# Reading a Charged Surface: An Antibody Meets a DUF4258 Domain

How does an antibody hold a surface that is crowded with charge but still has greasy patches between the charges? That is the problem posed by our target, a DUF4258 domain-containing protein from the DPANN group. Basic and acidic side chains sit close together here, with isoleucine, leucine and methionine among them. A binder has to pair the charges and also fill the greasy gaps. Everything we discuss, structures and effects on binding alike, comes from computation and not from an experiment.

Here is the target chain: MRKRIKYSLHAEKRMIERGISEEQIKQILEGPDFVKSEGSKRRAEKAIDERKIRIVYIEEENYIKIVTVF

And here is the starting antibody, as its heavy and light variable domains: VH: EVHLVESGGGLVQPGRSLRLSCAASGFTISDNDMHWVRQAPGKGLEWVSDITKIFDAIGYADSVKGRFTVSRDNAKNSLYLQMNSLRGEDTAIYYCAKIGESPLFFGGRGMNVWGQGTTVTVSS VL: DIQMTQSPILLSASVGDRVTITCRASQSVDNYFNWYQQRTNGSPRLLIYAASNLQSGVPSRFSGSGSGTDFTLTINSLQPDDEADYYCQQILVGPWYTFGAGTRLEIK

Structure prediction before any mutation:
Amino acid sequence: MRKRIKYSLHAEKRMIERGISEEQIKQILEGPDFVKSEGSKRRAEKAIDERKIRIVYIEEENYIKIVTVF
Amino acid sequence: EVHLVESGGGLVQPGRSLRLSCAASGFTISDNDMHWVRQAPGKGLEWVSDITKIFDAIGYADSVKGRFTVSRDNAKNSLYLQMNSLRGEDTAIYYCAKIGESPLFFGGRGMNVWGQGTTVTVSS
Amino acid sequence: DIQMTQSPILLSASVGDRVTITCRASQSVDNYFNWYQQRTNGSPRLLIYAASNLQSGVPSRFSGSGSGTDFTLTINSLQPDDEADYYCQQILVGPWYTFGAGTRLEIK
């Protein structure tokens, strides 16, 4: 994965609230347990440190935008 | 104290190459998003290139894509810009910069550390 | 491509004045927006990040506001050291790091 990551304001707030780090977002993007495409958006999830972390993102030509995290 | 020091600028003929260096001190370069920004004489700031801490993602401005290559050497704590096929419009002061840190924002930050710049002049 | 339009291009003001510089993005950049100062012969200096957050070490007479497409840098009680060029910057949409063309602030 060689694209930079951008975060929506909503995603940043969720990450801060839930203690989710950028390294964990990297881990999900590098090797998700599951990925589902819905139009221009993708949903991915991974169990990290006994917690299931889910993201919704849009992959653009030069970046990945994290739309939300749960 | 954190510092960035650029070097490697000079006067070169069109079509030639230069390699710029940016030495970092007071922080680890691989833990930070790093950028090259240039400023032509009497003109504004123009973003040139970056390399990110996450995924080592690399970006280039369209004006330099295919001619310039950004890289870093973690052992020397340095950022590089290899500039090939130089043109007159590449004449500028070249700055390296890093993105600042904040506990409240990850990707909405600015370039809070800049070097003094190194001057590249491309002239016949 | 996103365009960043600063106005005014040149601003002349007196010490003690309240001055305002604006920047309009051709697309929404949310709060992925910064302001920089560059004094003559100096390197750029970050003033405001994330549209409205004052960078550490920047005097409180500087402030930023706006979101989306319309952004404002305000300097209250202008000081002689504020004579400089000012640049807006977006960091959300491609090209990734677009600067405005700059505003020159001159002290009368």
């Amino acid at each position: 994965m060689r694209k930079r990551i951008k975060y929506s304001l909503h995603a940043e707030k969720r990450m801060i609230e839930r203690g989710i780090s950028e390294e964990q977002i990297k881990q999900i993007l590098e090797g998700p347990d599951f990925v589902k495409s819905e139009g221009s958006k993708r949903r991915a999830e991974k169990a990290i440190d006994e917690r299931k972390i889910r993201i919704v993102y849009i992959e653009e030509e030069n970046y990945i935008k994290i739309v939300t995290v749960f | 104290e954190v510092h960035l020091v650029e070097s490697g600028g000079g006067l070169v003929q069109p079509g030639r190459s230069l390699r710029l260096s940016c030495a970092a001190s007071g922080f680890t370069i691989s833990d930070n998003d790093m950028h090259w920004v240039r400023q032509a004489p009497g003109k504004g700031l123009e973003w040139v290139s970056d390399i990110t801490k996450i995924f080592d993602a690399i970006g280039y401005a369209d004006s330099v894509k295919g001619r310039f290559t950004v890289s870093r050497d973690n052992a020397k704590n340095s950022l590089y810009l290899q500039m090939n096929s130089l043109r007159g419009e590449d004449t500028a002061i070249y700055y390296c910069a890093k993105i600042g840190e904040s506990p409240l924002f990850f990707g909405g930050r600015g370039m809070n550390v800049w070097g003094q710049g190194t001057t590249v002049t491309v002239s016949s | 491509d996103i365009q960043m339009t600063q106005s005014p291009i040149l601003l002349s003001a007196s010490v003690g004045d309240r001055v305002t510089i604006t920047c309009r993005a051709s697309q929404s950049v949310d709060n992925y927006f910064n302001w920089y100062q560059q004094r003559t012969n100096g390197s750029p200096r970050l003033l405001i990040y994330a549209a409205s957050n004052l960078q550490s070490g920047v005097p409180s007479r500087f402030s930023g506001s706006g979101s989306g497409t319309d952004f404002t840098l305000t300097i209250n009680s202008l000081q002689p050291d504020d004579e400089a060029d000012y640049y807006c910057q977006q960091i959300l949409v491609g090209p990734w790091y677009t600067f405005g063309a700059g505003t020159r602030l001159e002290i009368k």

Residues are counted straight along each chain, not by an antibody numbering scheme. What does the starting model show? In the second heavy-chain loop, D50 forms a salt bridge with target R4, K53 forms one with target E22, and F55 lies over target I5, K26 and L29. In the third heavy-chain loop, F106 packs among target Y7, M15 and I16. The light chain adds Y32, which hydrogen-bonds to the backbone of target Y7, and W96, which rests on target R4, N62 and Y63. This design is our first current lead, and each trial is judged against whichever design leads at the time.

## Heavy-chain G107S with light-chain L92H

What happens to complex formation when heavy-chain G107 becomes serine and light-chain L92 becomes histidine? It is predicted to be favoured, and both mutations are carried forward. Heavy-chain G107 already uses its backbone to hydrogen-bond target E12; S107 keeps that bond and adds a second from its new hydroxyl. On the light chain, L92 only grazes target K6, whereas H92 forms a backbone hydrogen bond to it, taking over from neighbouring I91. A small polar side chain plausibly suits a spot facing an acid, but the two changes arrive together and the credit can't be divided.

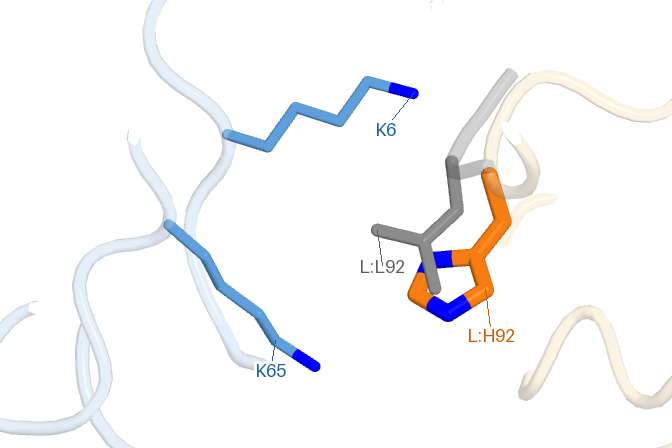
Light-chain L92H beside target K6 and K65, with the old side chain in gray, the new one in orange and the target's residues in blue. Here and below, any dashes link polar atoms that lie close in one sampled model; the discussion ignores those that don't recur across predictions.

## Heavy-chain I54E with heavy-chain I58Y

Is the variant with heavy-chain I54E and I58Y going to bind the target worse? Yes, much worse, by prediction, so the current lead stands. I54 sits in the second heavy-chain loop, packed against target I5, E22 and K26, while I58 lightly touches target R2 and R4. With both replaced, the model no longer places either residue reliably. Glutamate gives up a greasy contact and brings negative charge near target E22, a likely cost, though this pair alone can't tell us which mutation does the damage.

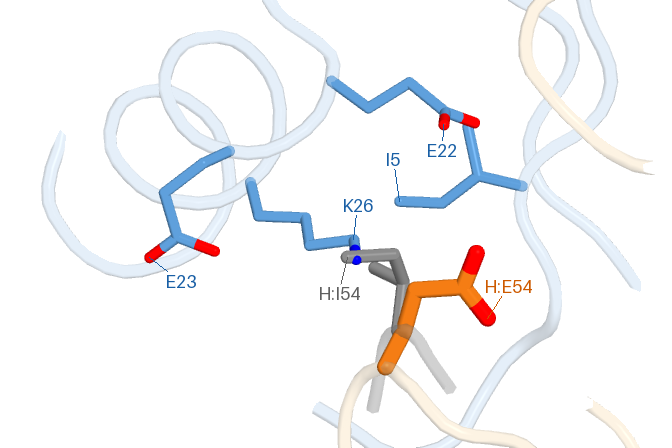
Heavy-chain I54E beside target I5, E22, E23 and K26.

## Heavy-chain I58Y

Suppose heavy-chain I58Y is made by itself: what is its likely effect? Likely a loss in binding, according to the prediction, though a smaller one than the pair suffers. The current lead is unchanged. I58 grazes target R2 and R4; Y58 keeps only the light touch on R4. So slight a shift in contacts hardly explains the loss. The comparison is still useful, because it suggests that I54E adds harm of its own in the previous trial.

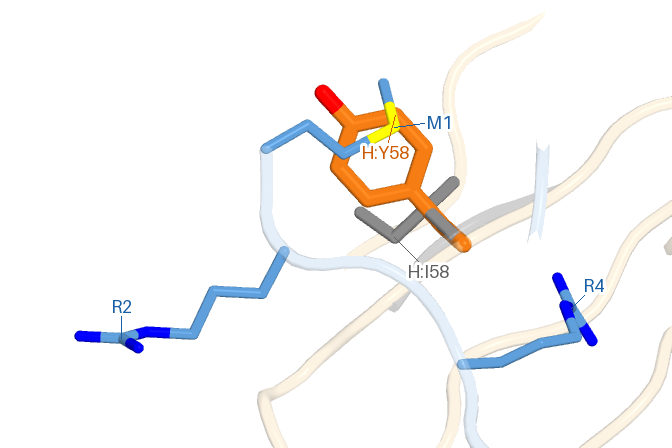
Heavy-chain I58Y beside target M1, R2 and R4.

## Heavy-chain F55A with light-chain H92E

Do heavy-chain F55A and light-chain H92E, made together, hurt or help binding? They are predicted to hurt it badly, and neither is kept. F55 covers a broad patch made of target M1, I5, K26, L29 and E30, while light-chain H92 reaches target K6 through its backbone. In the variant, neither position settles into a pose we can trust. Alanine is far too small to cover what a phenylalanine ring covers, which is a reasonable explanation, but the share owed to H92E remains unknown.

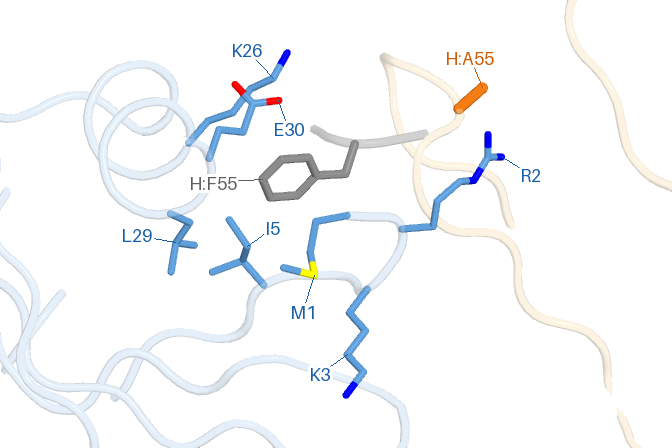
Heavy-chain F55A, laid onto the earlier design's pose, beside target M1, R2, K3, I5, K26, L29 and E30.

## Heavy-chain I54K

Briefly, then: heavy-chain I54K and binding? The mutation is predicted to impair it severely, and the current lead stays. This time the change stands alone. The isoleucine packs on target I5, E22 and K26; the lysine has no dependable position in the model. One might hope that a positive charge would enjoy target E22, but K26 is just as near. Lysine here and glutamate earlier carry opposite charges, yet both variants fall far behind, so the likelier common fault is the loss of a greasy side chain.

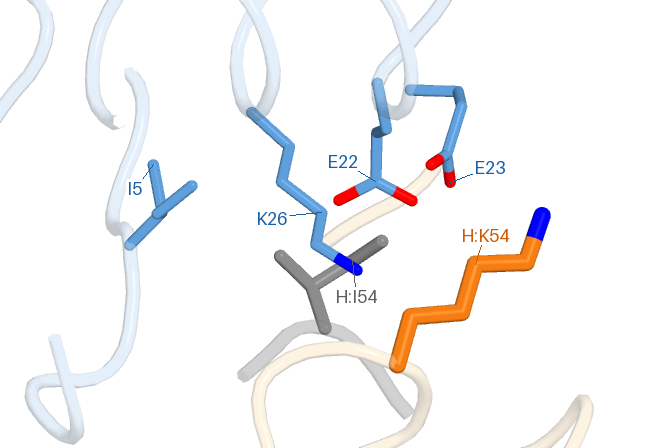
Heavy-chain I54K, laid onto the earlier design's pose, beside target I5, E22, E23 and K26.

## Heavy-chain D56V with heavy-chain I58F

Now take heavy-chain D56V and I58F together: is complex formation favoured? It is predicted to be strongly disfavoured, and the current lead is retained. D56 lightly touches target R2, and I58 lightly touches R2 and R4. Neither replacement is placed with any certainty. Valine removes a negative charge near a basic stretch of the target, and phenylalanine puts a bulky ring where tyrosine has already fared poorly. Either could contribute, but such faint starting contacts don't account for so large a drop.

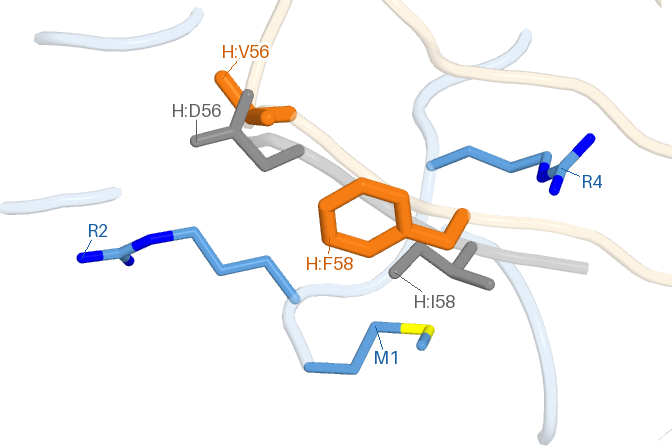
Heavy-chain I58F and D56V beside target M1, R2 and R4.

## Heavy-chain G59D with light-chain N31L

Is the variant with heavy-chain G59D and light-chain N31L going to bind the target worse? No, about equally, as far as the prediction can tell, and the current lead remains. Heavy-chain G59 brushes target R4, and so does D59, without forming a salt bridge. On the light chain, N31 lightly touches target L9, but L31 makes no lasting contact, and neighbouring Y32 stops packing on L9. These positions probably sit at the margin of the interface, although two opposing effects could also cancel.

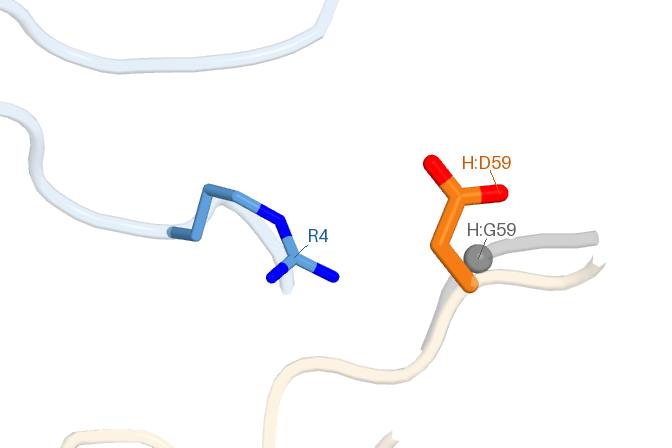
Heavy-chain G59D beside target R4.

## Heavy-chain F105Y

What is the likely effect of heavy-chain F105Y? Likely no real change, by prediction, so the mutation is not adopted. F105 belongs to the third heavy-chain loop and lightly touches target E12 and I16. Y105 packs more firmly, on target L9 and E12, while light-chain Y32 loses its own packing on L9. One aromatic ring replaces another of similar size, and a contact gained on the heavy chain seems to be offset by one lost on the light chain.

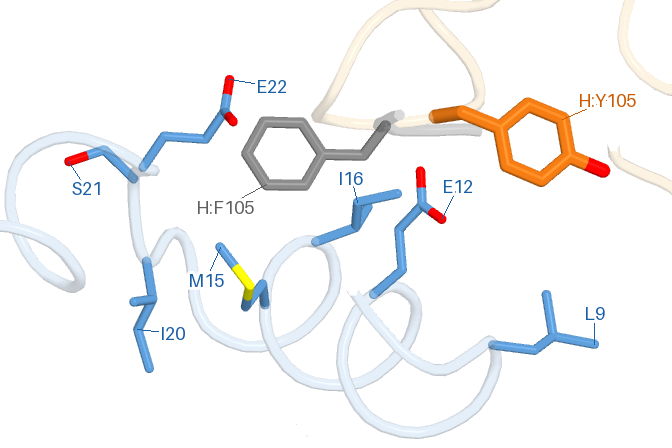
Heavy-chain F105Y beside target L9, E12, M15, I16, I20, S21 and E22.

## Heavy-chain A57V

Does heavy-chain A57V hurt or help? It is predicted to help, and V57 joins the current lead. A57 packs on target K3 and R4; V57 covers those two and reaches R2 as well. Elsewhere, heavy-chain F55 gains a backbone hydrogen bond to target R2, and the S107 side chain gains one to the backbone of target Y7. Against that, heavy-chain T52 and light-chain Y32 each lose some packing. A slightly larger greasy side chain probably covers the carbon-rich stems of these basic residues better than alanine's single methyl.

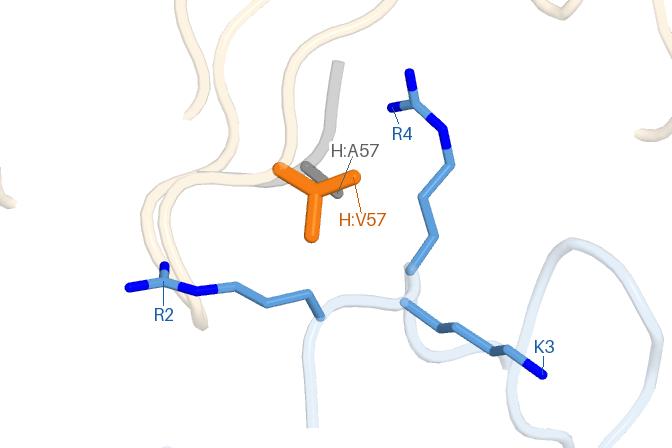
Heavy-chain A57V beside target R2, K3 and R4.

## Heavy-chain D56S with light-chain Y97K

Briefly, what do heavy-chain D56S and light-chain Y97K do to binding? Together they are predicted to have no real effect, and the current lead carries on as it is. D56 only grazes target R2, and S56 makes no steady contact at all. Light-chain Y97 grazes target R4, while K97 places a positive charge close to that arginine. Such a pairing should be mildly unfavourable, but no penalty shows in the combined result. Perhaps both positions matter little, or perhaps one change hides the other.

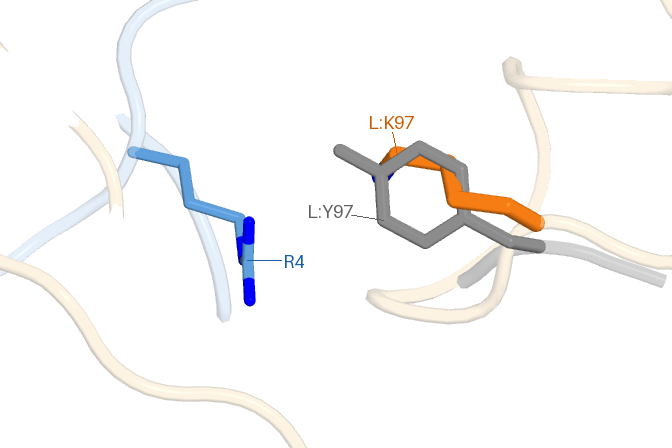
Light-chain Y97K beside target R4.

## Heavy-chain S107R

Is complex formation favoured when heavy-chain S107 becomes arginine? It is predicted to be disfavoured, and serine stays. S107 makes three hydrogen bonds: its side chain reaches target E12 and the backbone of target Y7, and its own backbone also reaches E12. R107 keeps only the backbone bond, though it packs on target L9 and E12. An arginine near a glutamate sounds ideal, yet the model shows no salt bridge. The long side chain probably can't replace the compact bonding of serine.

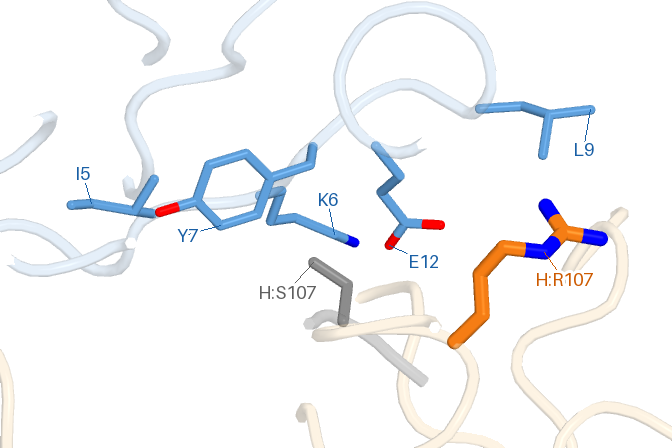
Heavy-chain S107R beside target I5, K6, Y7, L9 and E12.

## Heavy-chain I58D

Target R2 and R4 are both positive, so is the heavy-chain I58D variant going to bind worse? Yes, worse, the prediction says, and I58 is kept. D58 lightly touches both arginines but forms no salt bridge with either. Further away, heavy-chain F106 loses its packing on target Y7, and S107 loses its side-chain bond to the backbone of Y7. A charge that finds no firm partner probably doesn't repay the loss of a greasy side chain.

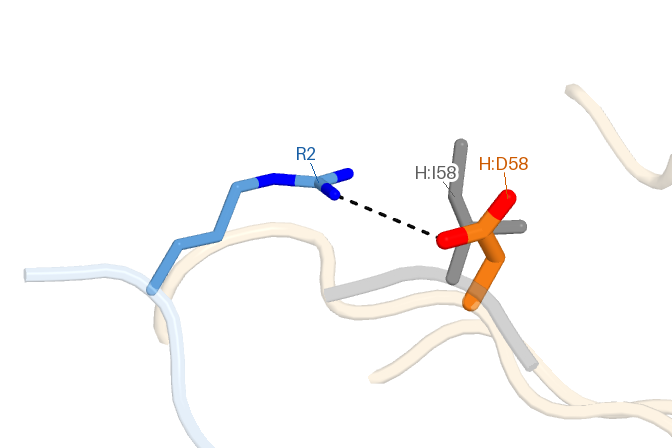
Heavy-chain I58D beside target R2.

## Heavy-chain V57Y with light-chain I91L

If valine does well at heavy-chain position 57, what is the likely effect of V57Y, made together with light-chain I91L? Likely a large loss in binding, again by prediction, and both changes are dropped. V57 packs on target R2, K3 and R4, while light-chain I91 lightly touches target K6. Neither new residue has a trustworthy pose. Tyrosine is much bulkier than valine and may simply not fit, but I91L comes with it, so that reading stays tentative.

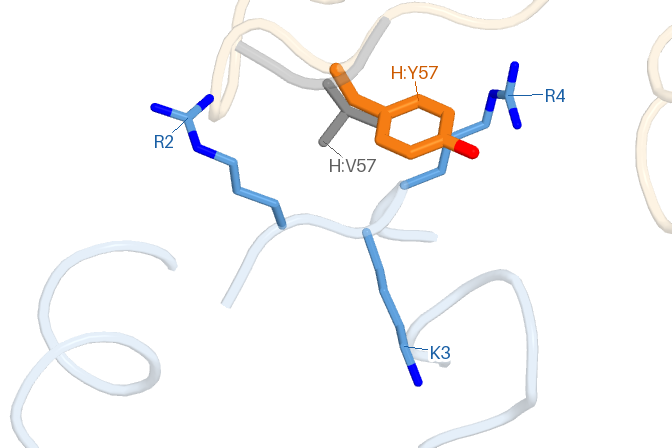
Heavy-chain V57Y beside target R2, K3 and R4.

## Heavy-chain F55N with heavy-chain S107G

Do heavy-chain F55N and S107G, taken together, hurt or help? They are predicted to hurt binding greatly, so the current lead holds. F55 packs on target I5, K26, L29 and E30 and bonds to R2 through its backbone; S107 has its three hydrogen bonds to target Y7 and E12. In the variant neither position is modelled with confidence. Asparagine is small and polar where the target offers a greasy patch, and glycine has no side chain to bond with. Both losses are plausible causes, and nothing here separates them.

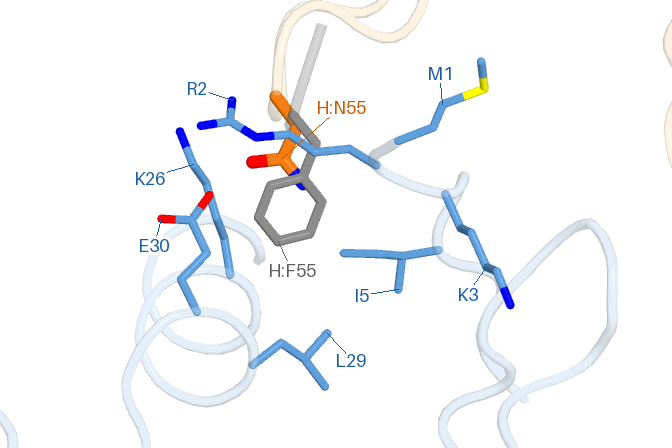
Heavy-chain F55N beside target M1, R2, K3, I5, K26, L29 and E30.

## Heavy-chain D50E with heavy-chain L104E

Briefly, heavy-chain D50E with L104E, and binding? The pair is predicted to impair it severely, and neither mutation is kept. E50 still forms the salt bridge with target R4, so that contact survives. L104 lightly touches target E12 and I16, whereas E104 touches nothing steadily. The variant also loses the S107 side-chain bond to the backbone of target Y7, and heavy-chain R109 loses its salt bridge with target E22. A new negative charge near E12 is a likely irritant, but D50E can't be cleared.

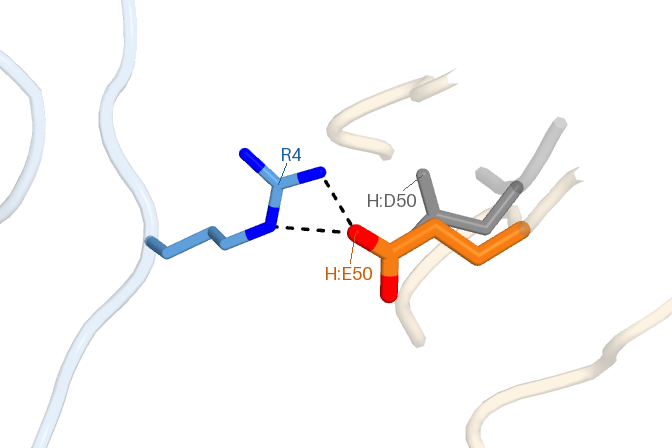
Heavy-chain D50E beside target R4.

## Heavy-chain F55M

Methionine is greasy and fairly large, so what does heavy-chain F55M do to complex formation? It is predicted to be strongly disfavoured, and phenylalanine stays. Curiously, M55 keeps much of the old contact: it packs on target R2, I5, K26 and E30, and the backbone bond to R2 survives. It loses target L29, and heavy-chain R109 loses its salt bridge with target E22. The contacts explain only part of so large a fall; a flexible chain may be a poor substitute for a broad, rigid ring.

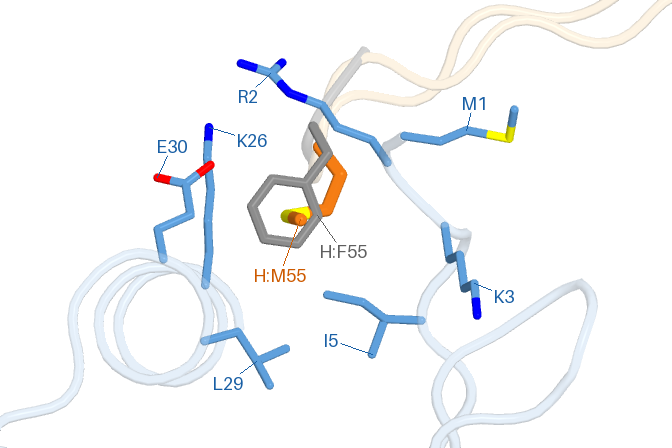
Heavy-chain F55M beside target M1, R2, K3, I5, K26, L29 and E30.

## Heavy-chain F105H with heavy-chain G108R

Is the variant with heavy-chain F105H and G108R going to bind the target worse? No, far better, by prediction, and both mutations enter the lead. F105 packs on target L9 and E12; H105 keeps to E12 and adds a hydrogen bond. G108 has no steady contact, but R108 forms a salt bridge with E12, packs on L9 and hydrogen-bonds through its side chain to the backbone of target Y7. Heavy-chain S107 and light-chain Y32 now pack on target K6, while F55 loses its backbone bond to R2. Extra polar and charged partners for E12 are the likely source of the gain, with the two shares unresolved.

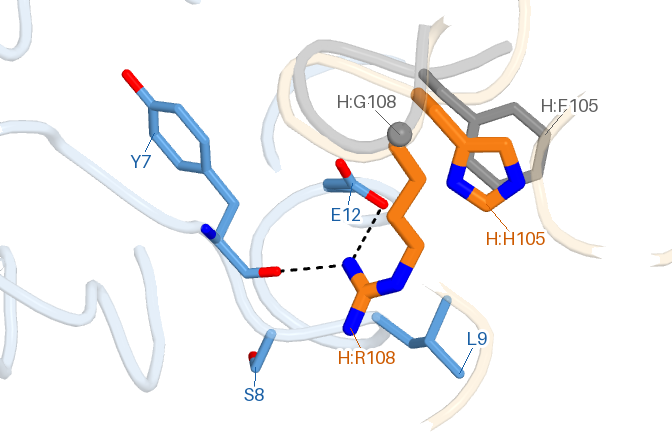
Heavy-chain F105H and G108R beside target Y7, S8, L9 and E12.

## Where the design ends up

The best design overall is therefore this last one. It carries heavy-chain A57V, F105H, G107S and G108R with light-chain L92H, and it is predicted to bind far better than the starting antibody. Its sequence is: VH: EVHLVESGGGLVQPGRSLRLSCAASGFTISDNDMHWVRQAPGKGLEWVSDITKIFDVIGYADSVKGRFTVSRDNAKNSLYLQMNSLRGEDTAIYYCAKIGESPLHFSRRGMNVWGQGTTVTVSS VL: DIQMTQSPILLSASVGDRVTITCRASQSVDNYFNWYQQRTNGSPRLLIYAASNLQSGVPSRFSGSGSGTDFTLTINSLQPDDEADYYCQQIHVGPWYTFGAGTRLEIK

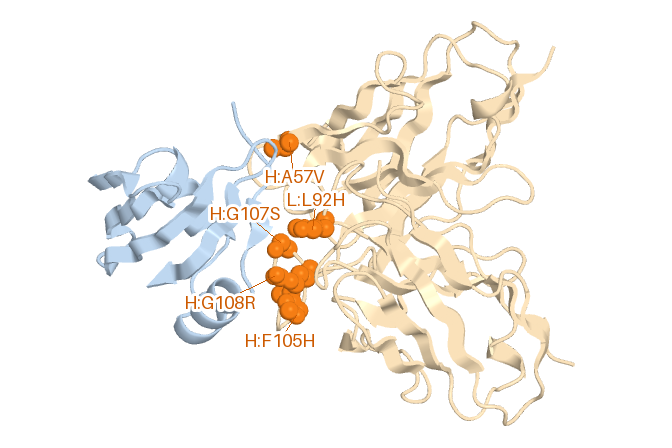
The whole final complex, with the target in pale blue, the binder in pale orange and the side chains that differ from the start as orange spheres.

## What this target wants from a binder

So which positions carry the interface? The predictions favor two heavy-chain loops doing different jobs. The second loop needs greasy side chains of the right size. Position 55 wants phenylalanine: methionine alone falls far short, and alanine and asparagine fail in company with other changes. Position 54 wants isoleucine over target I5 and K26, not a charge. Position 57 favors valine over alanine, with tyrosine a doubtful choice. Position 58 does best with isoleucine, since tyrosine and aspartate each weaken the prediction, even with two arginines close by.

The third loop needs polar and basic groups around target E12. Serine at 107 is predicted to beat arginine there, while the arginine next door at 108 pairs with E12 in the model. Histidine at 105 joins it, though only the two together have been tried. F106 fills the greasy pocket near target M15 and I16, and R109 pairs with target E22.

What about the remaining charges? Heavy-chain D50 answers target R4, and K53 answers E22. On the light chain, Y32 and H92 hold target Y7 and K6, and W96 covers R4; of these, only position 92 has been varied, and always alongside another mutation. Heavy-chain positions 56 and 59 and light-chain positions 31 and 97 appear more forgiving, though they too have been tested only in pairs.

What should a designer avoid? The predictions argue against putting a charge where a greasy side chain is packed, trimming the ring at 55, and assuming that an opposite charge nearby will always form a salt bridge. On this surface, a charge seems to pay only when it finds a firm partner.